# Fitting a nanobody to the helical surface of a DUF1798 protein

The site on this target, a DUF1798 family protein from Bacillaceae, poses a problem of mixed chemistry. Its mostly helical surface sets aromatic and aliphatic side chains among charges of both signs. A binder covering such a surface displaces water from all of them, and has to make up for whatever the charged groups lose.

Target sequence: MNSQLANLIDQIYEEVLAKGLERFDNGNAIDKKSREGFEQVKVQTKHPFSLIDKWEEETLAAIPELPIYPNQVQNTKENMELLLLHSYYHDVKRKRFMELYHSIDYVMNQMKGKP

Starting nanobody (VHH): QVQLQESGGGLVQAGGSLRLSCAASGRSISRYDIGWFRQAPGKEREFVTAIYHLGGGTNYADSVKGRFTISRDNAKNTAYLQMNSLKPEDTAVYYCAGDRVTPFSHQDLIDYWGQGTQVTVSS

Structure prediction before any mutation:
């Protein structure tokens, strides 16, 4: 796995997974009906969405050299997007949030060649 | 950035049907929530319907429920608005809209808009 993709994975663990879990557990839920709430989410998700998009692009470009399939890339991208938004809105139970977390972590470990 | 282009507008008799298309370019439509708005002469632009990409389903304004259906075809990078049982009150310019984090109830926060397509329903 090339160093650019490894660095993107590290950034996703920090900016999407770690900050998302912290926000889910210790932050205040944002009201989906609030204009100010939506504006905050739009501003704060710009960077994490760009990381997710770049991760998808770089992973697909490297797919012949990775032990994962294109549908795993699509599913993982969607799981990251869901986890990110749930971390702001708290609109799922923690069990579901952690299922997304572990699904993402599993694929990232597959990409690194870990069992 | 995504660009949106509407098509399929025109003149139709009351009770008739039209299908509008919203073709996306520059990015995959699968990354976005897609909505339709309409603006009649002298009125504010109003929400018609939306389809959400991450498990949110669809939402319809009460005035169009049962008559209009929103759908998407990610392979064609296009969203559709099927309009049945059209009434003169449906006459408007119809706009396609898209955003990644979308409350379509706050249209001033929506990032991407099409140019609009005219729908005219004659009595």
């Amino acid at each position: 796995m090339n160093s650019q993709l490894a660095n993107l994975i590290d950034q996703i663990y920090e900016e999407v997974l770690a900050k998302g879990l912290e926000r889910f557990d210790n932050g205040n839920a944002i009201d989906k009906k609030s204009r100010e709430g939506f504006e905050q989410v739009k501003v704060q998700t710009k960077h994490p969405f760009s990381l997710i998009d770049k991760w998808e692009e770089e992973t697909l470009a490297a797919i012949p050299e990775l032990p994962i399939y294109p549908n795993q890339v699509q599913n993982t991208k969607e799981n990251m997007e869901l986890l990110l938004l749930h971390s702001y809105y708290h609109d799922v139970k923690r069990k579901r949030f952690m299922e997304l977390y572990h699904s993402i972590d599993y694929v990232m470990n597959q990409m690194k060649g870990k069992p | 950035q995504v660009q949106l282009q509407e098509s399929g507008g025109g003149l139709v008799q009351a009770g008739g049907s039209l299908r509008l298309s919203c073709a996306a370019s520059g990015r995959s439509i699968s990354r976005y929530d897609i909505g339709w708005f309409r603006q009649a002469p002298g009125k504010e632009r109003e929400f018609v319907t939306a389809i959400y990409h991450l498990g949110g389903g669809t939402n319809y304004a009460d005035s169009v429920k049962g008559r209009f259906t929103i759908s998407r075809d990610n392979a064609k990078n296009t969203a559709y608005l099927q309009m049945n049982s059209l009434k003169p009150e449906d006459t408007a310019v119809y706009y396609c809209a898209g955003d990644r984090v979308t409350p379509f109830s706050h249209q001033d926060l929506i990032d991407y808009w099409g140019q609009g397509t005219q729908v005219t329903v004659s009595s």

Residues are numbered sequentially along each chain, without an antibody numbering scheme. All structures and outcomes here were computed rather than measured, and real binding may differ. Each trial changed the best binder so far, which I call the working design, and was compared with it.

## Trial 1: H53R

Binder H53, in CDR2, only grazed target E81 before it was replaced by arginine. Computed against the starting design, H53R was positive for binding, and it was carried forward. The arginine formed a salt bridge with E81, although binder R31 lost its bridge to target E56. Greater reach and a dependable positive charge probably suited the glutamate better than histidine did.

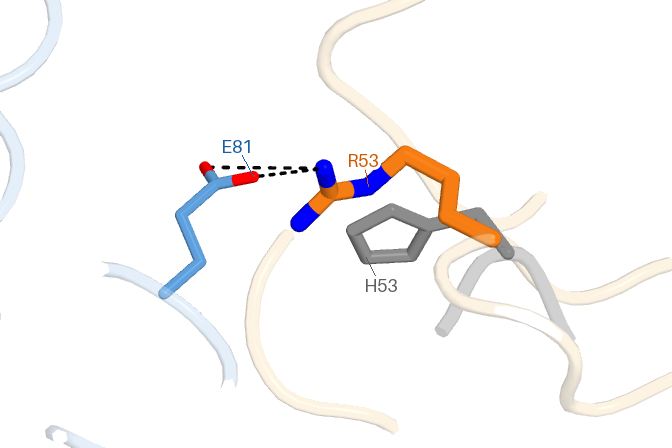
H53R beside target E81, with the old side chain in gray, the new one in orange and target residues in blue. The close-ups each come from a single predicted structure, whose polar contacts are dashed; only those that persist from model to model count as bonds in the text.

## Trial 2: T102M

Binder T102, in CDR3, made glancing contact with target F38 and was changed to methionine. The binder bearing T102M was predicted to engage the target less tightly than the working design, so threonine stayed. Methionine came no closer to a real contact with F38, and the contacts do not explain the loss.

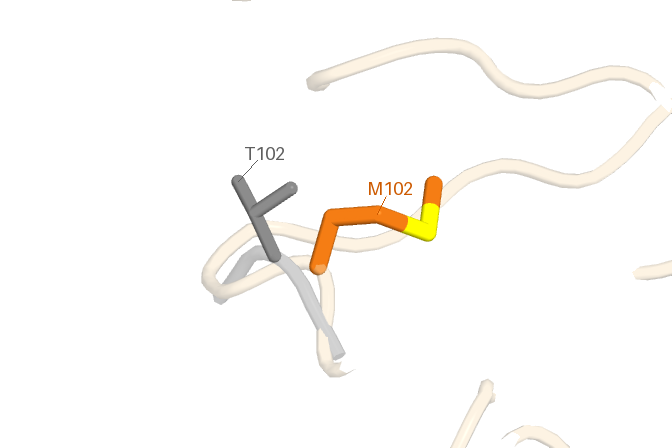
T102M, with no target residue near enough to be drawn.

## Trial 3: V101I

Binder V101, in CDR3, rested against target V41 and K42, and isoleucine enlarged it by one carbon. The modelled interaction with the V101I variant was essentially unaffected, and the change was not kept. Isoleucine additionally reached target F49 and L85, but in this loop the wider hydrophobic contact brought no clear advantage.

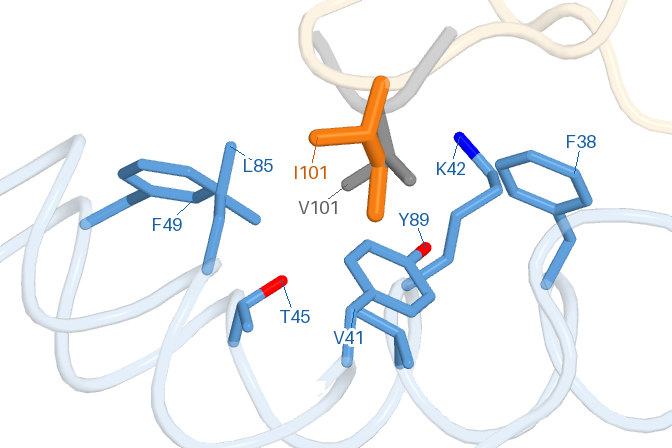
V101I among target F38, V41, K42, T45, F49, L85 and Y89.

## Trial 4: D99N/S105T

In CDR3, binder D99 formed a salt bridge with target K42, while S105 had no lasting partner. The prediction was that D99N/S105T may render the binder far less potent at binding, and the pair was dropped.

N99 made no stable target contact and T105 only brushed target F38. New contacts elsewhere, from binder R27, V101 and T102 to target D53, L85 and F38 respectively, did not compensate. Losing the bridge to K42 is the likeliest cause, but neither change was tested alone.

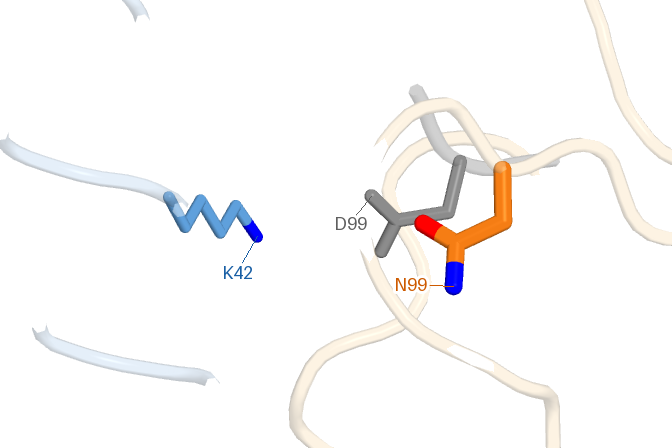
D99N beside target K42.

## Trial 5: L109P

Binder L109, in CDR3, lay against target R35 and E39 and was replaced by proline. Compared with the working design, L109P was strongly negative for computed binding and was rejected.

P109 made a backbone hydrogen bond to target K42, but the whole binder shifted. Its R31 lost hold of target D53 and E57, its R27 approached the like-charged target K77, and its L54 gained contact with target L85 and H86. Proline probably both removed useful packing and constrained the loop.

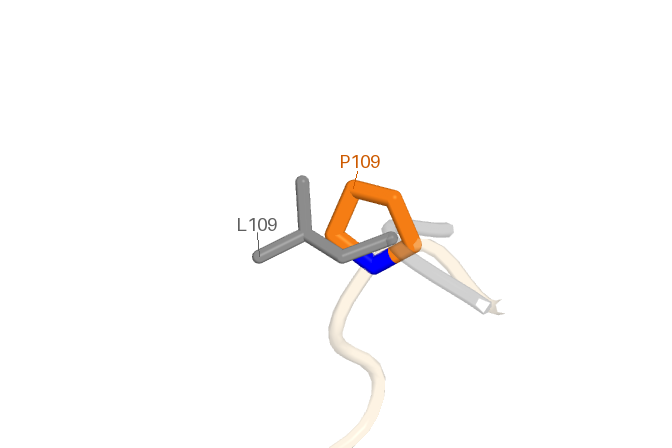
L109P with the old binder overlaid on the new pose and no target residue near enough to be drawn.

## Trial 6: R31K

Binder R31, in CDR1, lay against target D53 and formed salt bridges with it and E57, close to the positive target K77. With R31K, the binder was expected to engage the target less tightly, so arginine stayed.

Lysine remained near K77 and still paired with D53, but lost the packing there and the bridge to E57. Binder R27 gained a bridge to D53, and binder L109 slipped off target E39. Since the charge was unchanged, arginine's broad guanidinium group was probably better at spanning the acids.

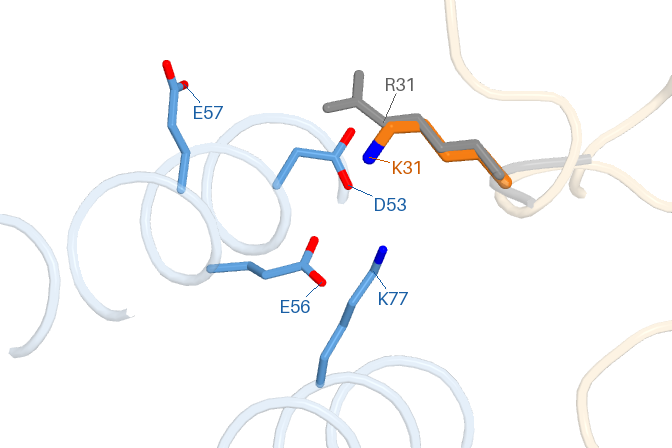
R31K with target D53, E56, E57 and K77.

## Trial 7: R100Q

Binder R100, in CDR3, leaned on target F49 and formed salt bridges with target D53 and E81. When it became glutamine, the predicted interaction suffered badly, and the change was discarded. Q100 still met F49 but had no ionic partners, which suggests that the charge between those acids supplied much of arginine's value.

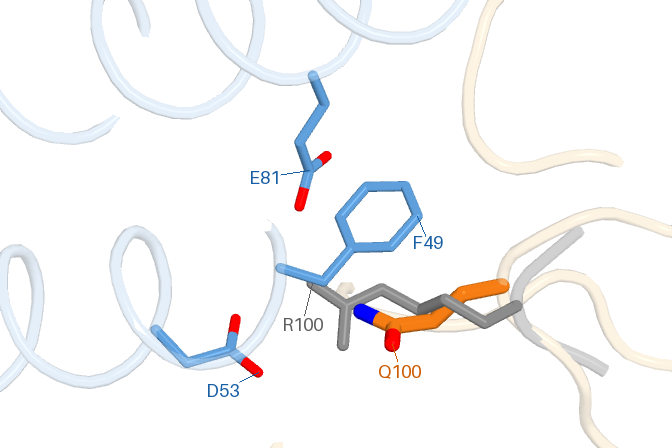
R100Q with target F49, D53 and E81.

## Trial 8: V101I/T102M

This trial combined two earlier CDR3 changes, at binder V101, which touched target V41 and K42, and T102, which skimmed target F38. By the prediction, V101I/T102M may make the binder more potent at binding, and both changes joined H53R in the working design.

I101 settled against target F38, F49 and L85, while M102 still only skimmed F38 and binder H106 lost contact with it. Separately, these changes had been neutral and harmful, so the gain belonged to the pair. Methionine may have altered how the loop presented isoleucine to the hydrophobic patch.

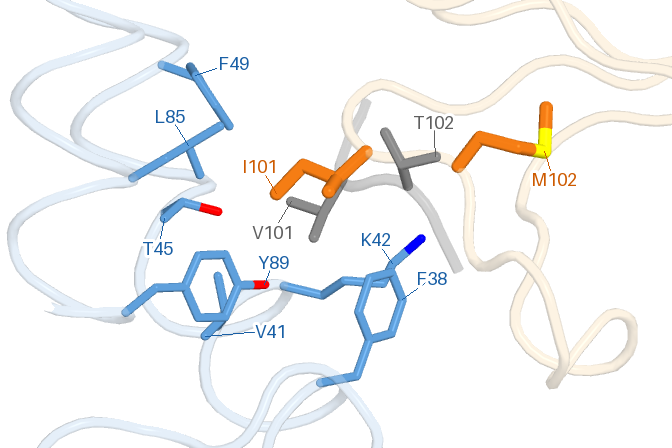
V101I/T102M with target F38, V41, K42, T45, F49, L85 and Y89.

## Trial 9: P103R

Binder P103, in CDR3, sat against target F38 and was changed to arginine. Set against the working design, P103R was positive for computed binding and was kept. Arginine preserved the F38 contact and donated a hydrogen bond to the backbone of target K32, while binder I101 gained contact with target K42. Its long aliphatic stem probably stood in for the proline ring while its tip reached the target's loop.

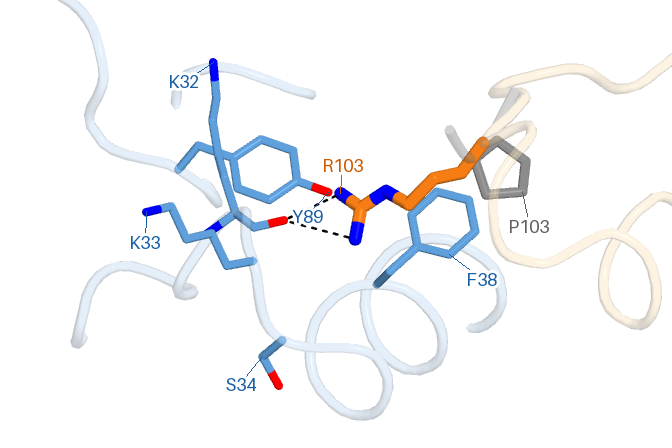
P103R with target K32, K33, S34, F38 and Y89.

## Trial 10: R53Q/L109D

Binder R53 in CDR2 paired with target E81, and L109 in CDR3 now covered target R35, F38 and E39. The binder bearing R53Q/L109D was predicted to engage the target far less tightly, and neither change was kept.

The variant could not be placed reliably on the target, so its contacts are unknown. Removing the charge facing E81 and putting an acid beside F38 and E39 could each have hurt, and this trial cannot divide the blame.

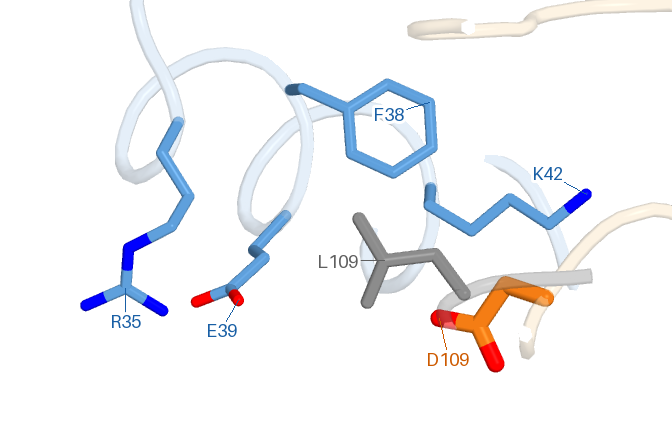
L109D with target R35, F38, E39 and K42.

## Trial 11: D111S

Binder D111, near the end of CDR3, formed salt bridges with target K42 and K46. With serine there, the computed interaction was largely unaffected, and aspartate stayed. S111 kept only a faint contact with K42. The lost bridges were apparently worth little, perhaps because water could satisfy those charges about as well.

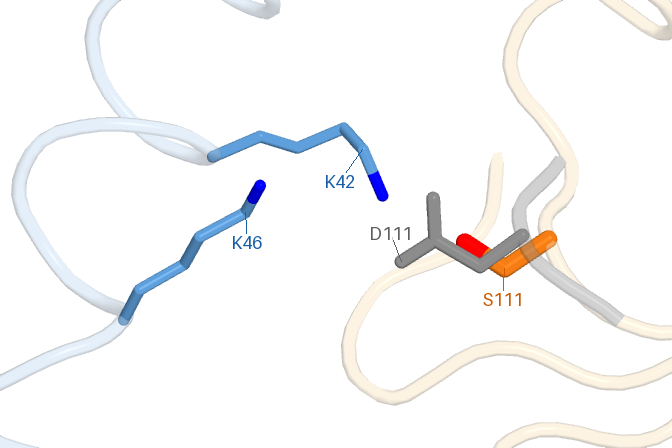
D111S with target K42 and K46.

## Trial 12: R100T

Binder R100, still against target F49 and paired with target D53 and E81, was changed to threonine. The modelling indicated that R100T may leave the binder less potent at binding, so arginine remained. Like glutamine, threonine kept F49 and lost the salt bridges, again pointing to charge. The penalty was milder, but the working design had changed in between, so the two replacements cannot be ranked directly.

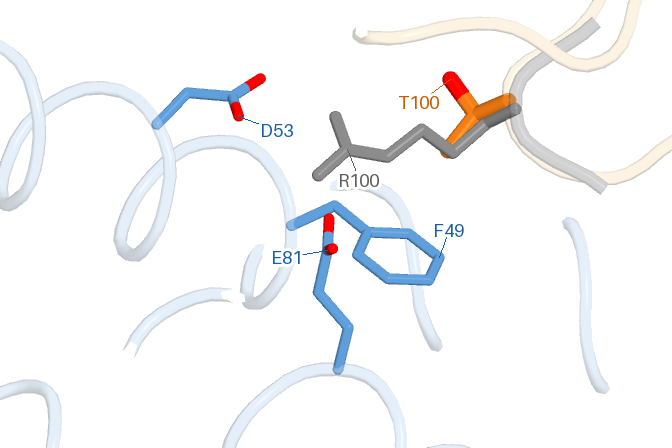
R100T with target F49, D53 and E81.

## Trial 13: S30R/R103K

Binder S30, in CDR1, had no persistent target contact, while R103 in CDR3 touched target F38 and hydrogen-bonded to the K32 backbone. Computed against the working design, S30R/R103K was flat for binding and was not adopted.

K103 reproduced arginine's contacts. R30 gained a salt bridge with target E56 but came near target K77, so attraction and repulsion may have cancelled. The two changes could also have offset each other.

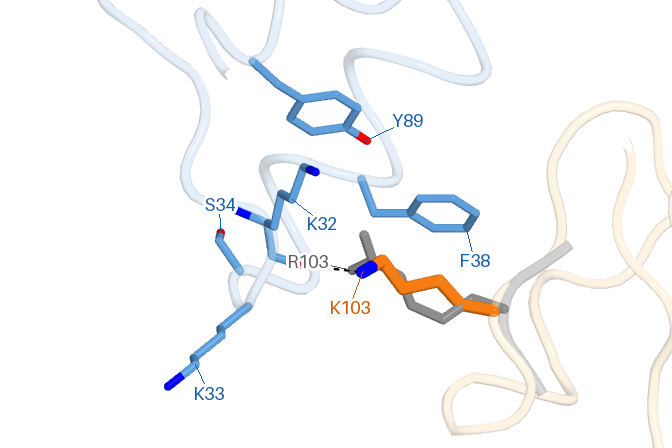
R103K with target K32, K33, S34, F38 and Y89.

## Trial 14: L109K

Binder L109, nestled against target R35, F38 and E39, was changed to lysine. The L109K binder was expected to hold the target far less tightly than the working design, and leucine stayed.

Lysine lay along E39, formed a salt bridge with it and made a backbone hydrogen bond to target K42. However, it left F38 and brought positive charge close to R35. Binder H106 picked up F38, while I101 lost target K42 and L85. Repulsion and poorer packing probably outweighed the new bridge.

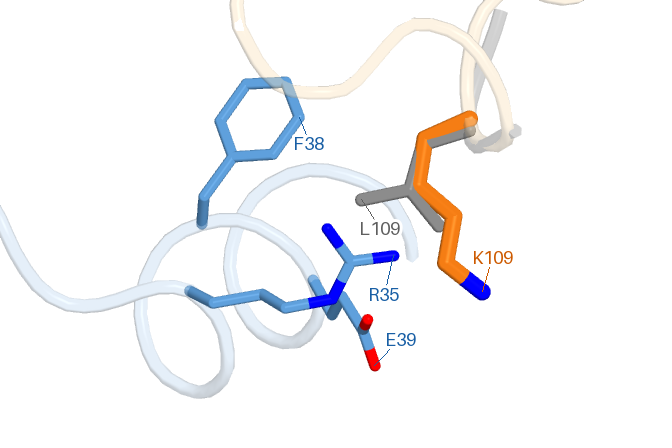
L109K with target R35, F38 and E39.

## Trial 15: I101V

Binder I101, in contact with target F38, V41, K42, F49 and L85, was returned to valine. The modelled interaction with the I101V variant suffered greatly, so isoleucine was retained.

Valine lost only F38 and gained a backbone hydrogen bond to target Y89, but the loop's other contacts rearranged. Binder M102, S105 and H106 moved onto F38, R103 lost F38 and the target K32 backbone, and D99 lost its bridge to target K42. Together with trials 2, 3 and 8, this suggests that isoleucine kept the loop seated when methionine was its neighbour.

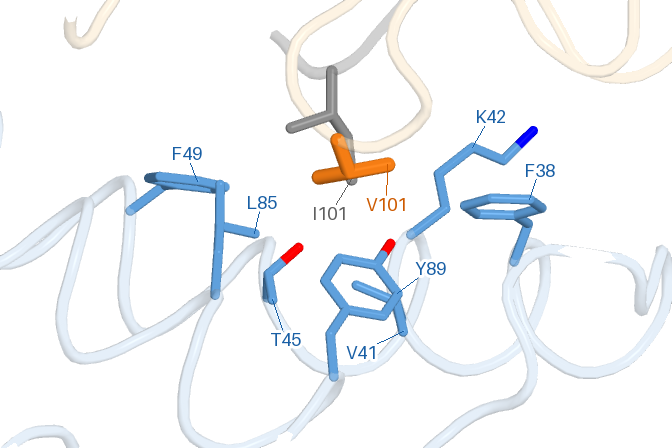
I101V among target F38, V41, K42, T45, F49, L85 and Y89.

## Trial 16: H106E

Binder H106, in CDR3, rested on target R35 and was changed to glutamate. According to the prediction, H106E may leave the binder about equally potent at binding, and histidine stayed. Glutamate kept the contact and added a salt bridge with R35. Binder D108 already paired with that arginine, so another acid may have had little to add.

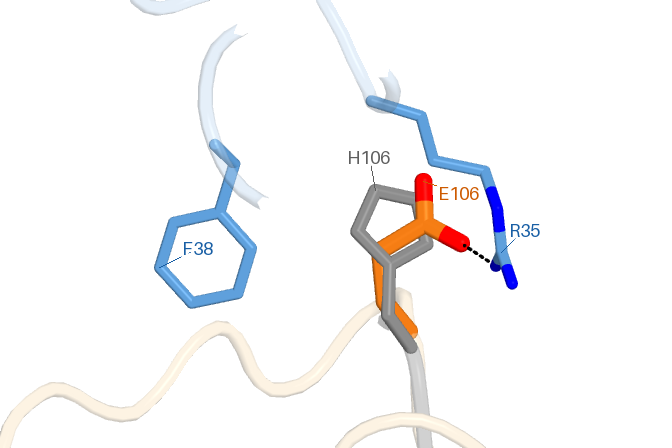
H106E with target R35 and F38.

## Trial 17: L109N

Binder L109, against target R35, F38 and E39, was replaced by asparagine, which is similar in size but polar. Relative to the working design, L109N was strongly negative for predicted binding and was rejected.

N109 hydrogen-bonded to E39 and made a backbone hydrogen bond to target K42, but leucine's packing was gone. Binder R103 also moved its hydrogen bond from the backbone of target K32 to that of K33. Polar contacts apparently could not replace leucine's nonpolar surface.

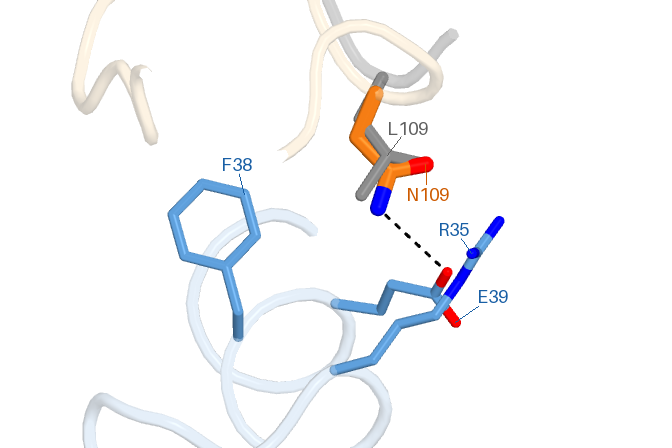
L109N with target R35, F38 and E39.

## The resulting design

The best design overall was the one from trial 9, H53R/V101I/T102M/P103R. It was predicted to bind far better than the starting nanobody, and its interface was modelled with confidence.

Final sequence: QVQLQESGGGLVQAGGSLRLSCAASGRSISRYDIGWFRQAPGKEREFVTAIYRLGGGTNYADSVKGRFTISRDNAKNTAYLQMNSLKPEDTAVYYCAGDRIMRFSHQDLIDYWGQGTQVTVSS

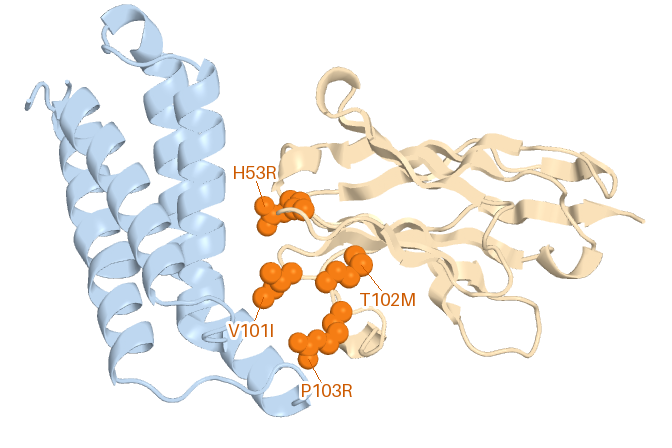
The whole final complex, with the target in pale blue, the binder in pale orange and side chains that differ from the start as orange spheres.

## What this target wants from a binder

The predictions favored arginine facing the target's acids: binder R31 at target D53 and E57, binder R53 at E81, and binder R100 between D53 and E81. Neutral residues at 100 cost predicted binding, and even lysine fell short at 31.

At the hydrophobic patch around target F38, F49 and L85, they favored binder I101 together with M102, although neither helped alone. Binder position 103 suited a long basic side chain able to cover F38 and reach the target K32 backbone. Position 109 favored leucine against target R35, F38 and E39, where proline, lysine and asparagine each carried a large penalty.

Acids facing the target's basic residues gave less consistent returns. Binder D99 is probably worth keeping opposite target K42, though it was never changed alone, while removing the acid at binder 111 or adding one at 106 made little difference. The predictions argued most clearly against neutralizing binder R100, shortening I101 beside M102, and trading the packing of L109 for a hydrogen bond or salt bridge.